# Substitutions in a minibinder against a DUF86 domain-containing protein

The target is a DUF86 domain-containing protein from Cyanophyceae: MTPRKIRDFLNDMISSIDLTQEFIAGLTFKTFEDDQKTIFAVSRAIEIIGEASKQIPKEICEQYSAIPWKAIAGMRDKMIHHYFGVNLKILWNTVNNDLPVLKPELLKILNNLTD

The starting design is a 72-residue minibinder: NKEELKEIFLKYKEESLKILERLYKEGKISDLEYNFLKSRINDIKYSLEAGYDFDYIFDFIEFIFDLLDQLE

Structure prediction before any mutation:
């Protein structure tokens, strides 16, 4: 896999994290749970994060082993259930508490990639 | 028996937390891994509160234990 493709996947993760922060800006959980458009957009962003994380080469994942790669990759599948929909509290807490702290670590990878 | 299953799931949540705390104390996982996984373990409680069916919550618990096993 080329460094350019690795950068694309990392940027997909980072930009999707940024989008989730923009989407929920100014909301409370109460207003979020009534905002179907935002719920869909955040759910889609989490799908992108999970799918892009699966594309990161094993060598990179081992080099940056402090990042919970397997938990990120599997998170989407357990958070968004095709029969029962989305657990809104989990979605809300993930976007508010978990995703922002991933971004700096992903930026470290992006900044250290060599061609 | 819904109440008994809820108590069992909360026991699994507590067991998962004990494993996570041990791994962290032993230096086997990073601060980032610890906080991210702790959030996933607490998601069991939120799934129970939201009234999701128990097959879904059981699958979620299996996911958490699989993650913890890979870190040991």
């Amino acid at each position: 896999m080329t460094p350019r493709k690795i950068r694309d996947f990392l940027n997909d993760m980072i930009s999707s994290i940024d989008l989730t922060q923009e989407f929920i800006a100014g909301l409370t959980f109460k207003t979020f749970e009534d905002d179907q458009k935002t719920i869909f957009a955040v759910s889609r962003a989490i799908e992108i994060i999970g799918e892009a994380s699966k594309q990161i080469p094993k060598e990179i994942c081992e080099q940056y082993s402090a990042i919970p790669w397997k938990a990120i990759a599997g998170m989407r599948d357990k958070m968004i259930h095709h029969y029962f929909g989305v657990n809104l509290k989990i979605l809300w807490n993930t976007v508010n508490n978990d995703l922002p702290v991933l971004k700096p670590e992903l930026l470290k990878i992006l900044n250290n990639l060599t061609d | 028996n819904k109440e008994e299953l809820k108590e069992i799931f909360l026991k699994y949540k507590e067991e998962s937390l004990k494993i996570l705390e041990r791994l962290y104390k032993e230096g086997k996982i990073s601060d980032l891994e610890y906080n991210f996984l702790k959030s996933r373990i607490n998601d069991i409680k939120y799934s129970l509160e939201a009234g999701y069916d128990f097959d879904y919550i059981f699958d979620f618990i299996e996911f958490i234990f699989d993650l913890l096993d890979q870190l040991e």

The site is mostly helical. Binder helix 2 lies across a nonpolar patch around target I67, P68 and L102, and continues past the polar T94 and D98 toward I90. Helix 3 follows the target from K70 to H81, while binder loops meet target A66, F84 and N87.

All structures and effects here come from comparing computed models, not from measurements. Each variant is compared with the working design, the best one up to that point.

## D43→N

Replacing D43 in helix 2 with asparagine is predicted to weaken binding. The aspartate rests against target I90, and the variant cannot be placed reliably. The side chains are similar in size, so charge may matter, though the I90 contact does not explain why.

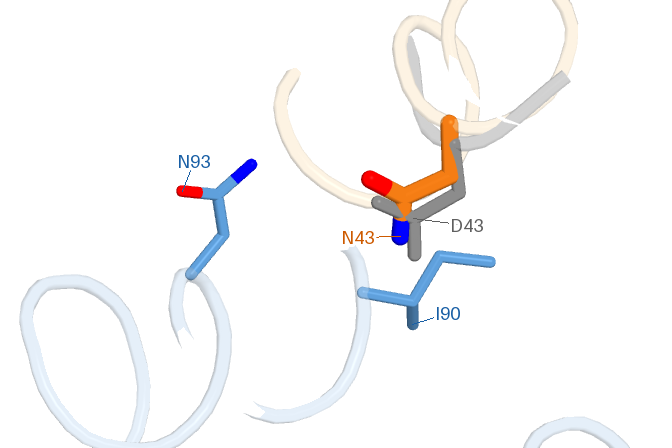
D43→N near target I90 and N93, with the old side chain gray, the new one orange and target residues blue. The close-ups each come from a single predicted structure, whose polar contacts are dashed; the text goes by what most predictions agree on, which may be fewer bonds.

## L32→G

Predicted affinity falls sharply with L32→G. This helix 2 leucine nestles among target I67, P68, V101, L102 and E105. The variant's pose is uncertain, but glycine presumably leaves that largely nonpolar patch uncovered and may loosen the helix.

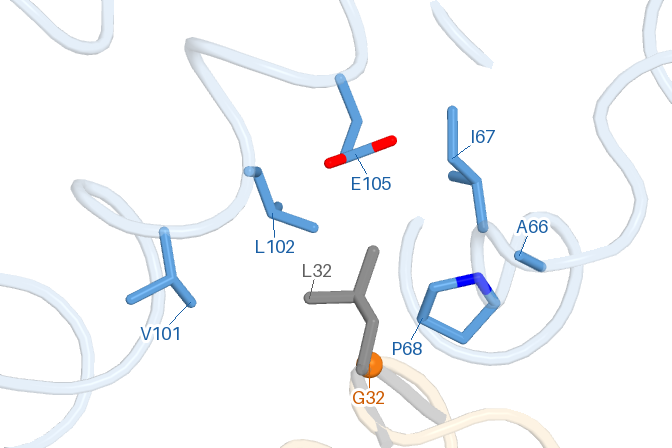
L32→G laid onto the earlier design's pose, with target I67, P68, V101, L102 and E105.

## F63→G

The predicted effect of F63→G, in helix 3, is negative. The ring lies over target G74 and K78, where the target's glycine leaves room for a bulky neighbor. No dependable pose emerges for the variant; lost packing and a more flexible helix are both plausible costs.

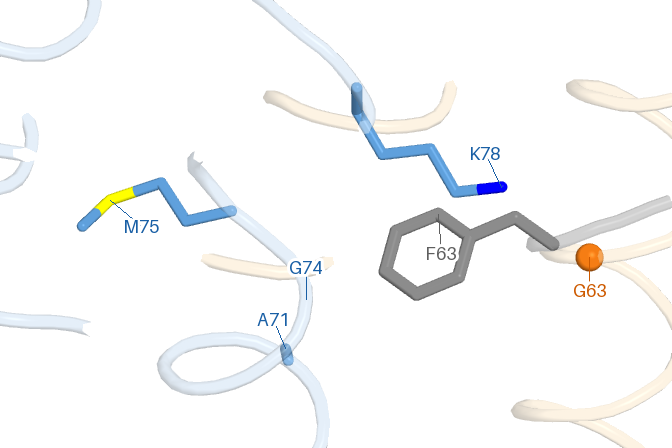
F63→G opposite target A71, G74, M75 and K78.

## L32→F

L32→F is predicted to weaken binding greatly. Phenylalanine is nonpolar like leucine, yet the model finds no convincing placement for this variant. Together with the glycine result, this suggests that the patch between target P68 and L102 selects for size and shape as well as hydrophobicity.

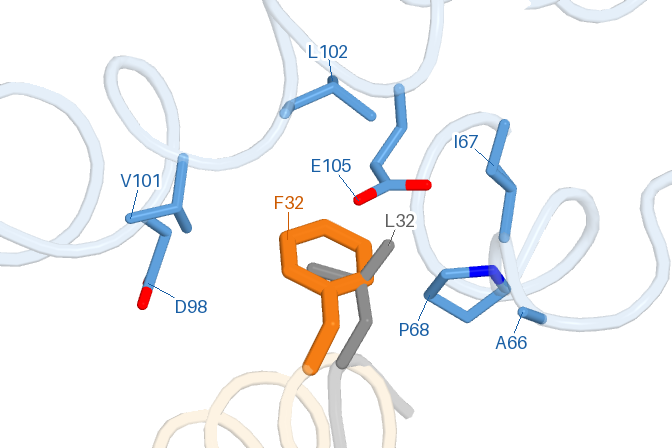
L32→F among target I67, P68, V101, L102 and E105.

## L37→D

With L37→D, predicted affinity drops steeply. The helix 2 leucine only grazes target A71, and the variant's pose is unresolved, so contacts explain little. L37 may support the binder's own core, where a buried charge would be costly.

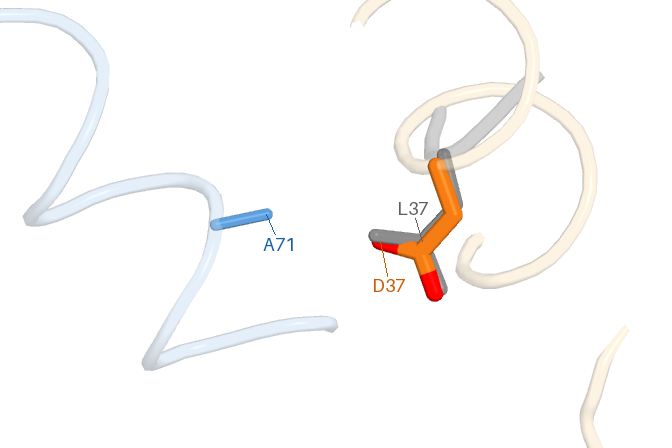
L37→D near target A71.

## E33→Q

E33→Q is predicted to strengthen binding, and this variant replaces the start as the working design. In helix 2, glutamine keeps glutamate's contacts with target A66 and P68 and adds a hydrogen bond to the backbone of S65. An amide can donate such a bond where a carboxylate cannot, and shedding the charge may also help.

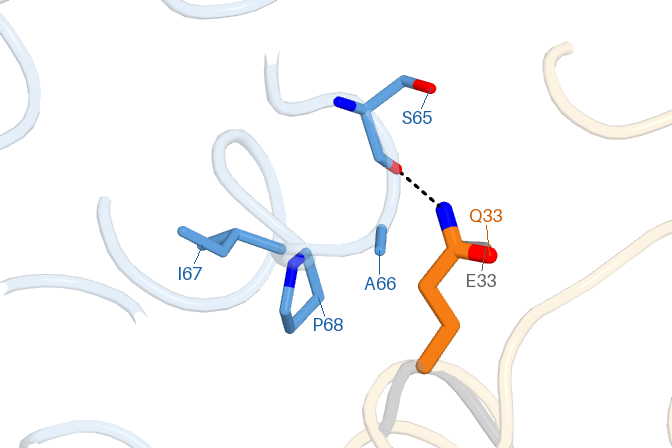
E33→Q beside target S65, A66, I67 and P68.

## Q33→I

Predicted affinity rises with Q33→I, which is carried forward. Isoleucine gives up the bond to target S65 but touches I67 as well as A66 and P68. The order of glutamate, glutamine and isoleucine suggests that this loop favors an uncharged partner, and nonpolar packing more than a hydrogen bond.

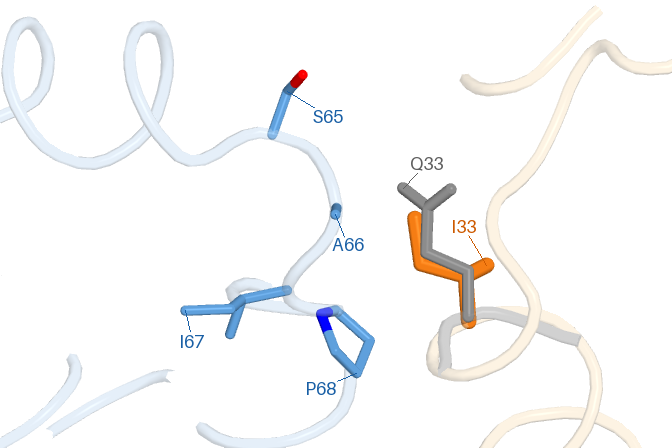
Q33→I beside target S65, A66, I67 and P68.

## F60→Y

F60→Y leaves predicted affinity about the same, so the working design keeps phenylalanine. Either ring leans from helix 3 against target K78, and the added hydroxyl finds no new partner on the target.

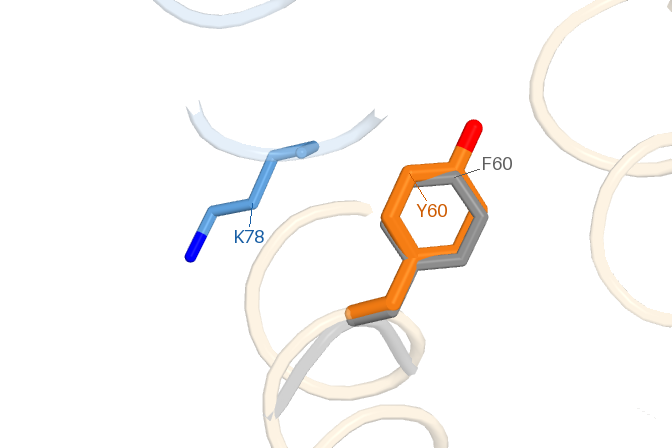
F60→Y next to target K78.

## E7→K

The predicted effect of E7→K is neutral, and it is not adopted. Neither side chain makes a lasting contact with the target from helix 1, which probably explains why even a charge reversal is tolerated.

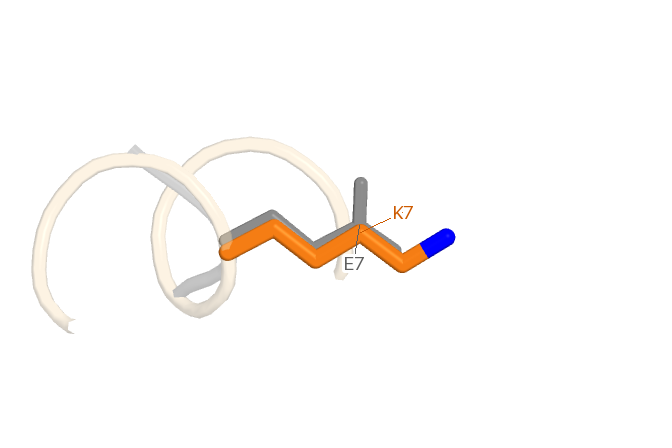
E7→K, with no target residue close enough to be drawn.

## Y56→T

Y56→T makes little difference to predicted binding, and tyrosine stays. At this helix 3 position, threonine loses the hydrogen bond to the backbone of target K78 but still meets H81. That bond apparently adds little, perhaps because water can take its place.

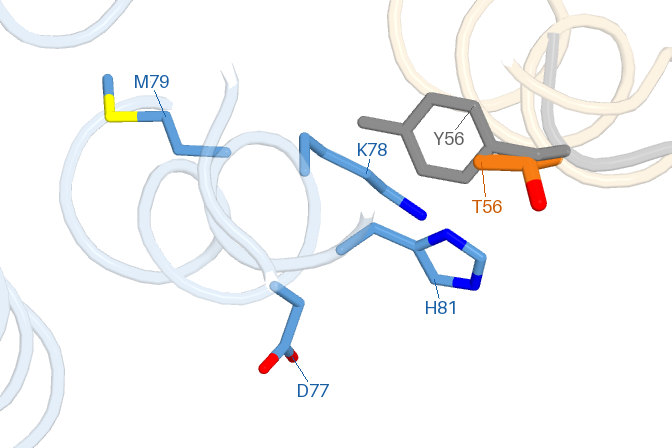
Y56→T with target D77, K78, M79 and H81.

## F63→W

F63→W has a positive predicted effect and enters the working design. Tryptophan retains the contacts with target G74 and K78 and extends to A71 and M75. Glycine, phenylalanine and tryptophan rank in order of size, consistent with a benefit from covering more of this target helix.

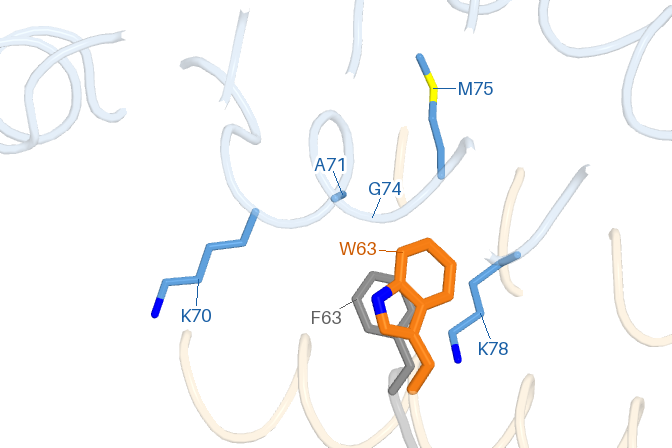
F63→W opposite target K70, A71, G74, M75 and K78.

## R40→N

Predicted affinity falls a long way with R40→N. From helix 2, arginine lies against target M79, hydrogen-bonds to T94 and forms a salt bridge with D98. Asparagine merely brushes D98, and seems to lack both the reach and the charge for this role.

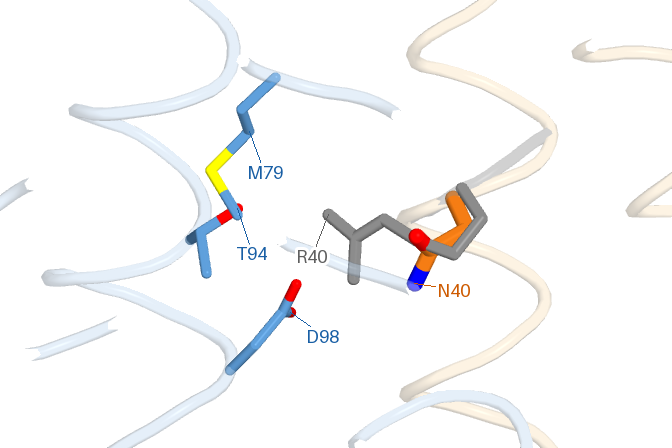
R40→N facing target M79, T94 and D98.

## S30→I

The predicted effect of S30→I is strongly negative. This loop serine hydrogen-bonds to the backbone of target A66. Isoleucine still touches A66 but loses the bond, and binder I33 loses its contact with target I67. The serine may therefore help seat the neighboring helix.

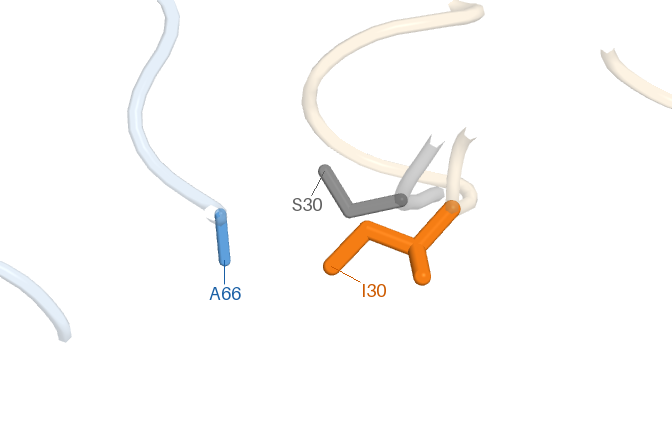
S30→I beside target A66.

## F60→Y alongside W63

Made with W63 present, F60→Y is predicted to strengthen binding and is kept. Both rings again rest against target K78, so the contacts do not account for the gain. W63, one helical turn away, is the only difference from the earlier neutral test, suggesting that these neighbors influence each other.

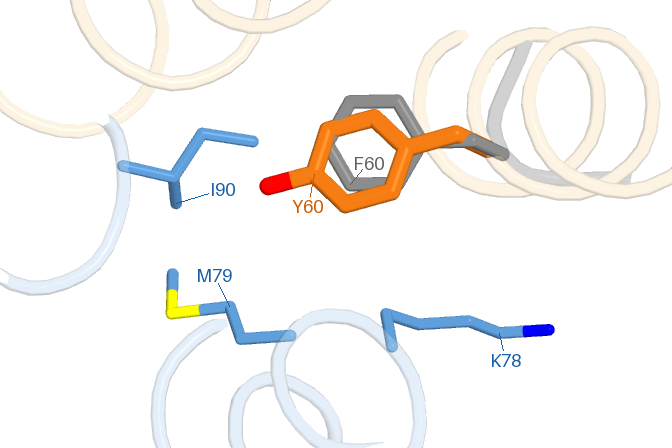
F60→Y with target K78, M79 and I90.

## R40→V

R40→V is predicted to weaken binding severely. Valine holds none of arginine's contacts with target M79, T94 and D98. Elsewhere, binder S39 and D43 gain hydrogen bonds to target N93, but D43 comes near the like-charged D98, and binder D59 loses its salt bridge to target K78. Both replacements of R40 thus point to a need for a long, positive side chain.

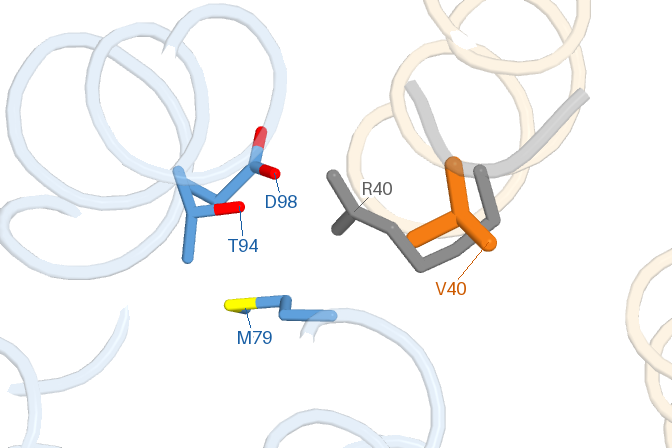
R40→V facing target M79, T94 and D98.

## S30→N

S30→N lowers predicted affinity. Asparagine preserves the hydrogen bond to the backbone of target A66, yet binder I33 again loses touch with target I67. The penalty is milder than with isoleucine, suggesting that both the bond and serine's small size matter.

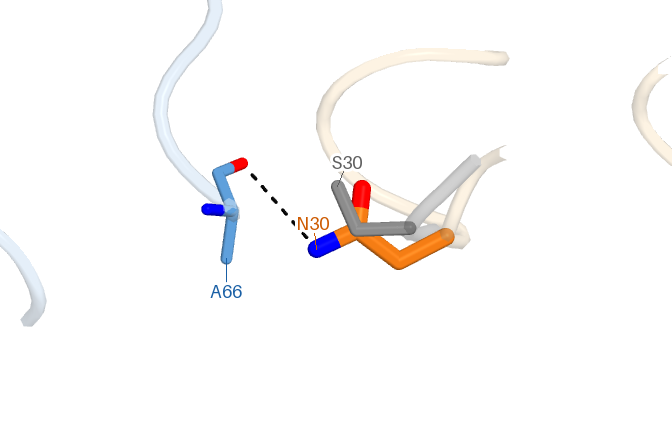
S30→N beside target A66.

## S47→L

Predicted affinity is essentially unchanged by S47→L, so serine remains in helix 2. Leucine trades a hydrogen bond to target N87 for contact with I90. Binder Y46 also meets I90, while the salt bridge between binder D59 and target K78 disappears. These gains and losses may cancel.

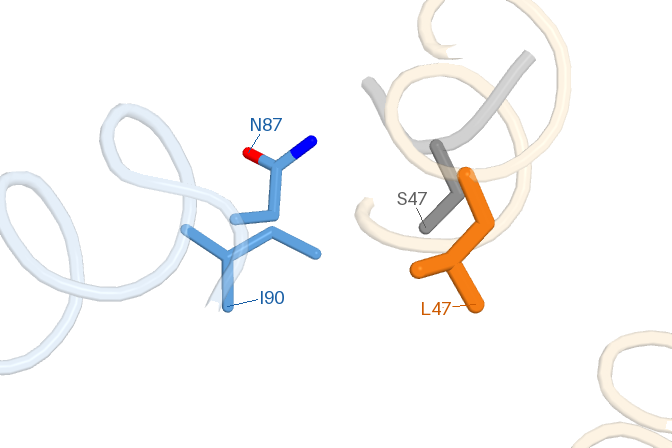
S47→L near target N87 and I90.

## Y52→D

Y52→D raises predicted affinity and joins the working design. The loop tyrosine lies against target N87 and hydrogen-bonds to the backbone of V86 and N87. Aspartate instead hydrogen-bonds to the N87 side chain; the backbone of binder Y46 gains a bond to N87, and binder S47 loses its own. The shorter residue may allow a better polar arrangement around this amide.

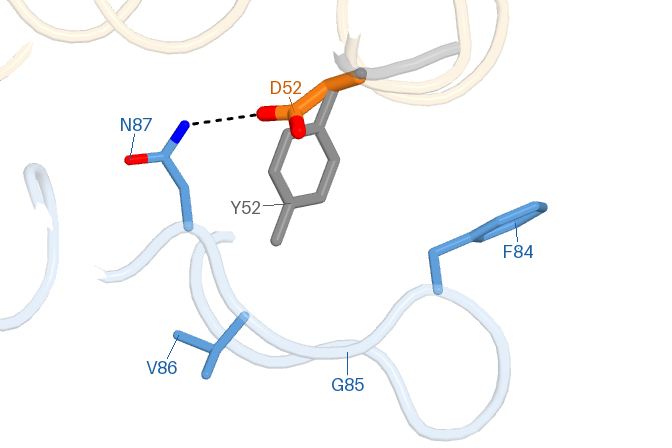
Y52→D beside target F84, G85, V86 and N87.

## S39→R

A large fall in predicted affinity follows S39→R, and serine is retained. The helix 2 serine hydrogen-bonds to target D98, whereas arginine forms a salt bridge with it and presses against N97 and D98. Meanwhile, binder F36 loses contact with target L102, and binder Y56 with target H81. The extra bulk may shift the interface at a cost the salt bridge cannot repay.

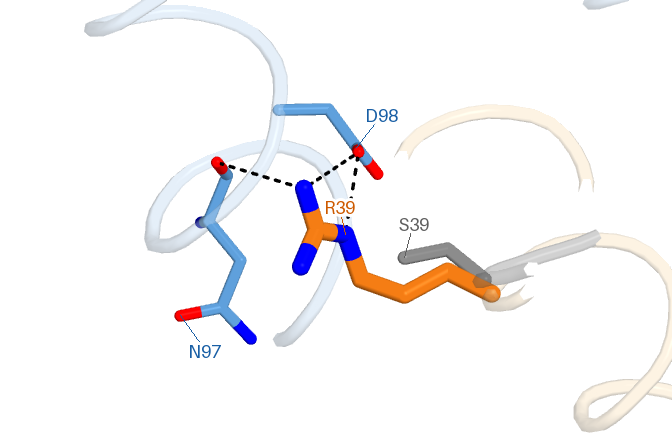
S39→R next to target N97 and D98.

## The resulting design

The best design overall carries E33→I, Y52→D, F60→Y and F63→W. Its interface is modelled with confidence, and it is predicted to bind far more strongly than the start.

Its sequence is: NKEELKEIFLKYKEESLKILERLYKEGKISDLIYNFLKSRINDIKYSLEAGDDFDYIFDYIEWIFDLLDQLE

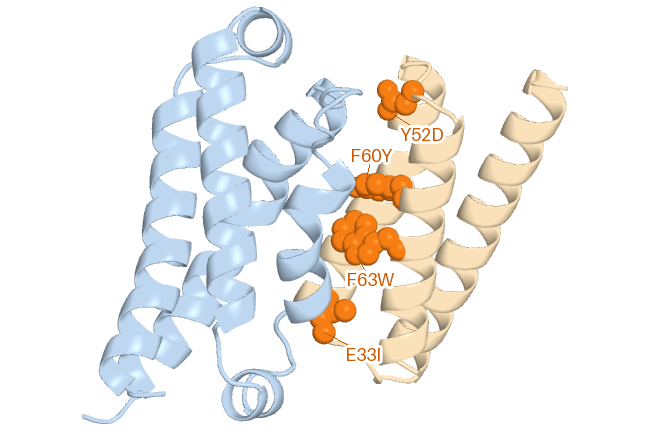
The whole final complex, with the target pale blue, the binder pale orange and side chains that differ from the start as orange spheres.

## What this target wants from a binder

The predictions favor nonpolar side chains around target I67 and P68: leucine at binder position 32 and isoleucine at 33. Binder F36 also covers this region, although no variant tests it. On helix 3, they favor a broad tryptophan at 63 over target G74 and M75, with tyrosine at 60 once that tryptophan is present.

The favored polar residues are arginine at binder position 40, reaching target T94 and D98; small serines at 30 and 39, bonding to target A66 and D98 respectively; and aspartate at 52, facing target N87. Binder positions 7, 47 and 56 tolerate the substitutions tried.

The predictions argue against glycine at binder positions 32 or 63, phenylalanine at 32, aspartate at 37, asparagine at 43 and short neutral residues at 40. They also disfavor added bulk at 30 or 39, even when the larger residue keeps a hydrogen bond or adds a salt bridge.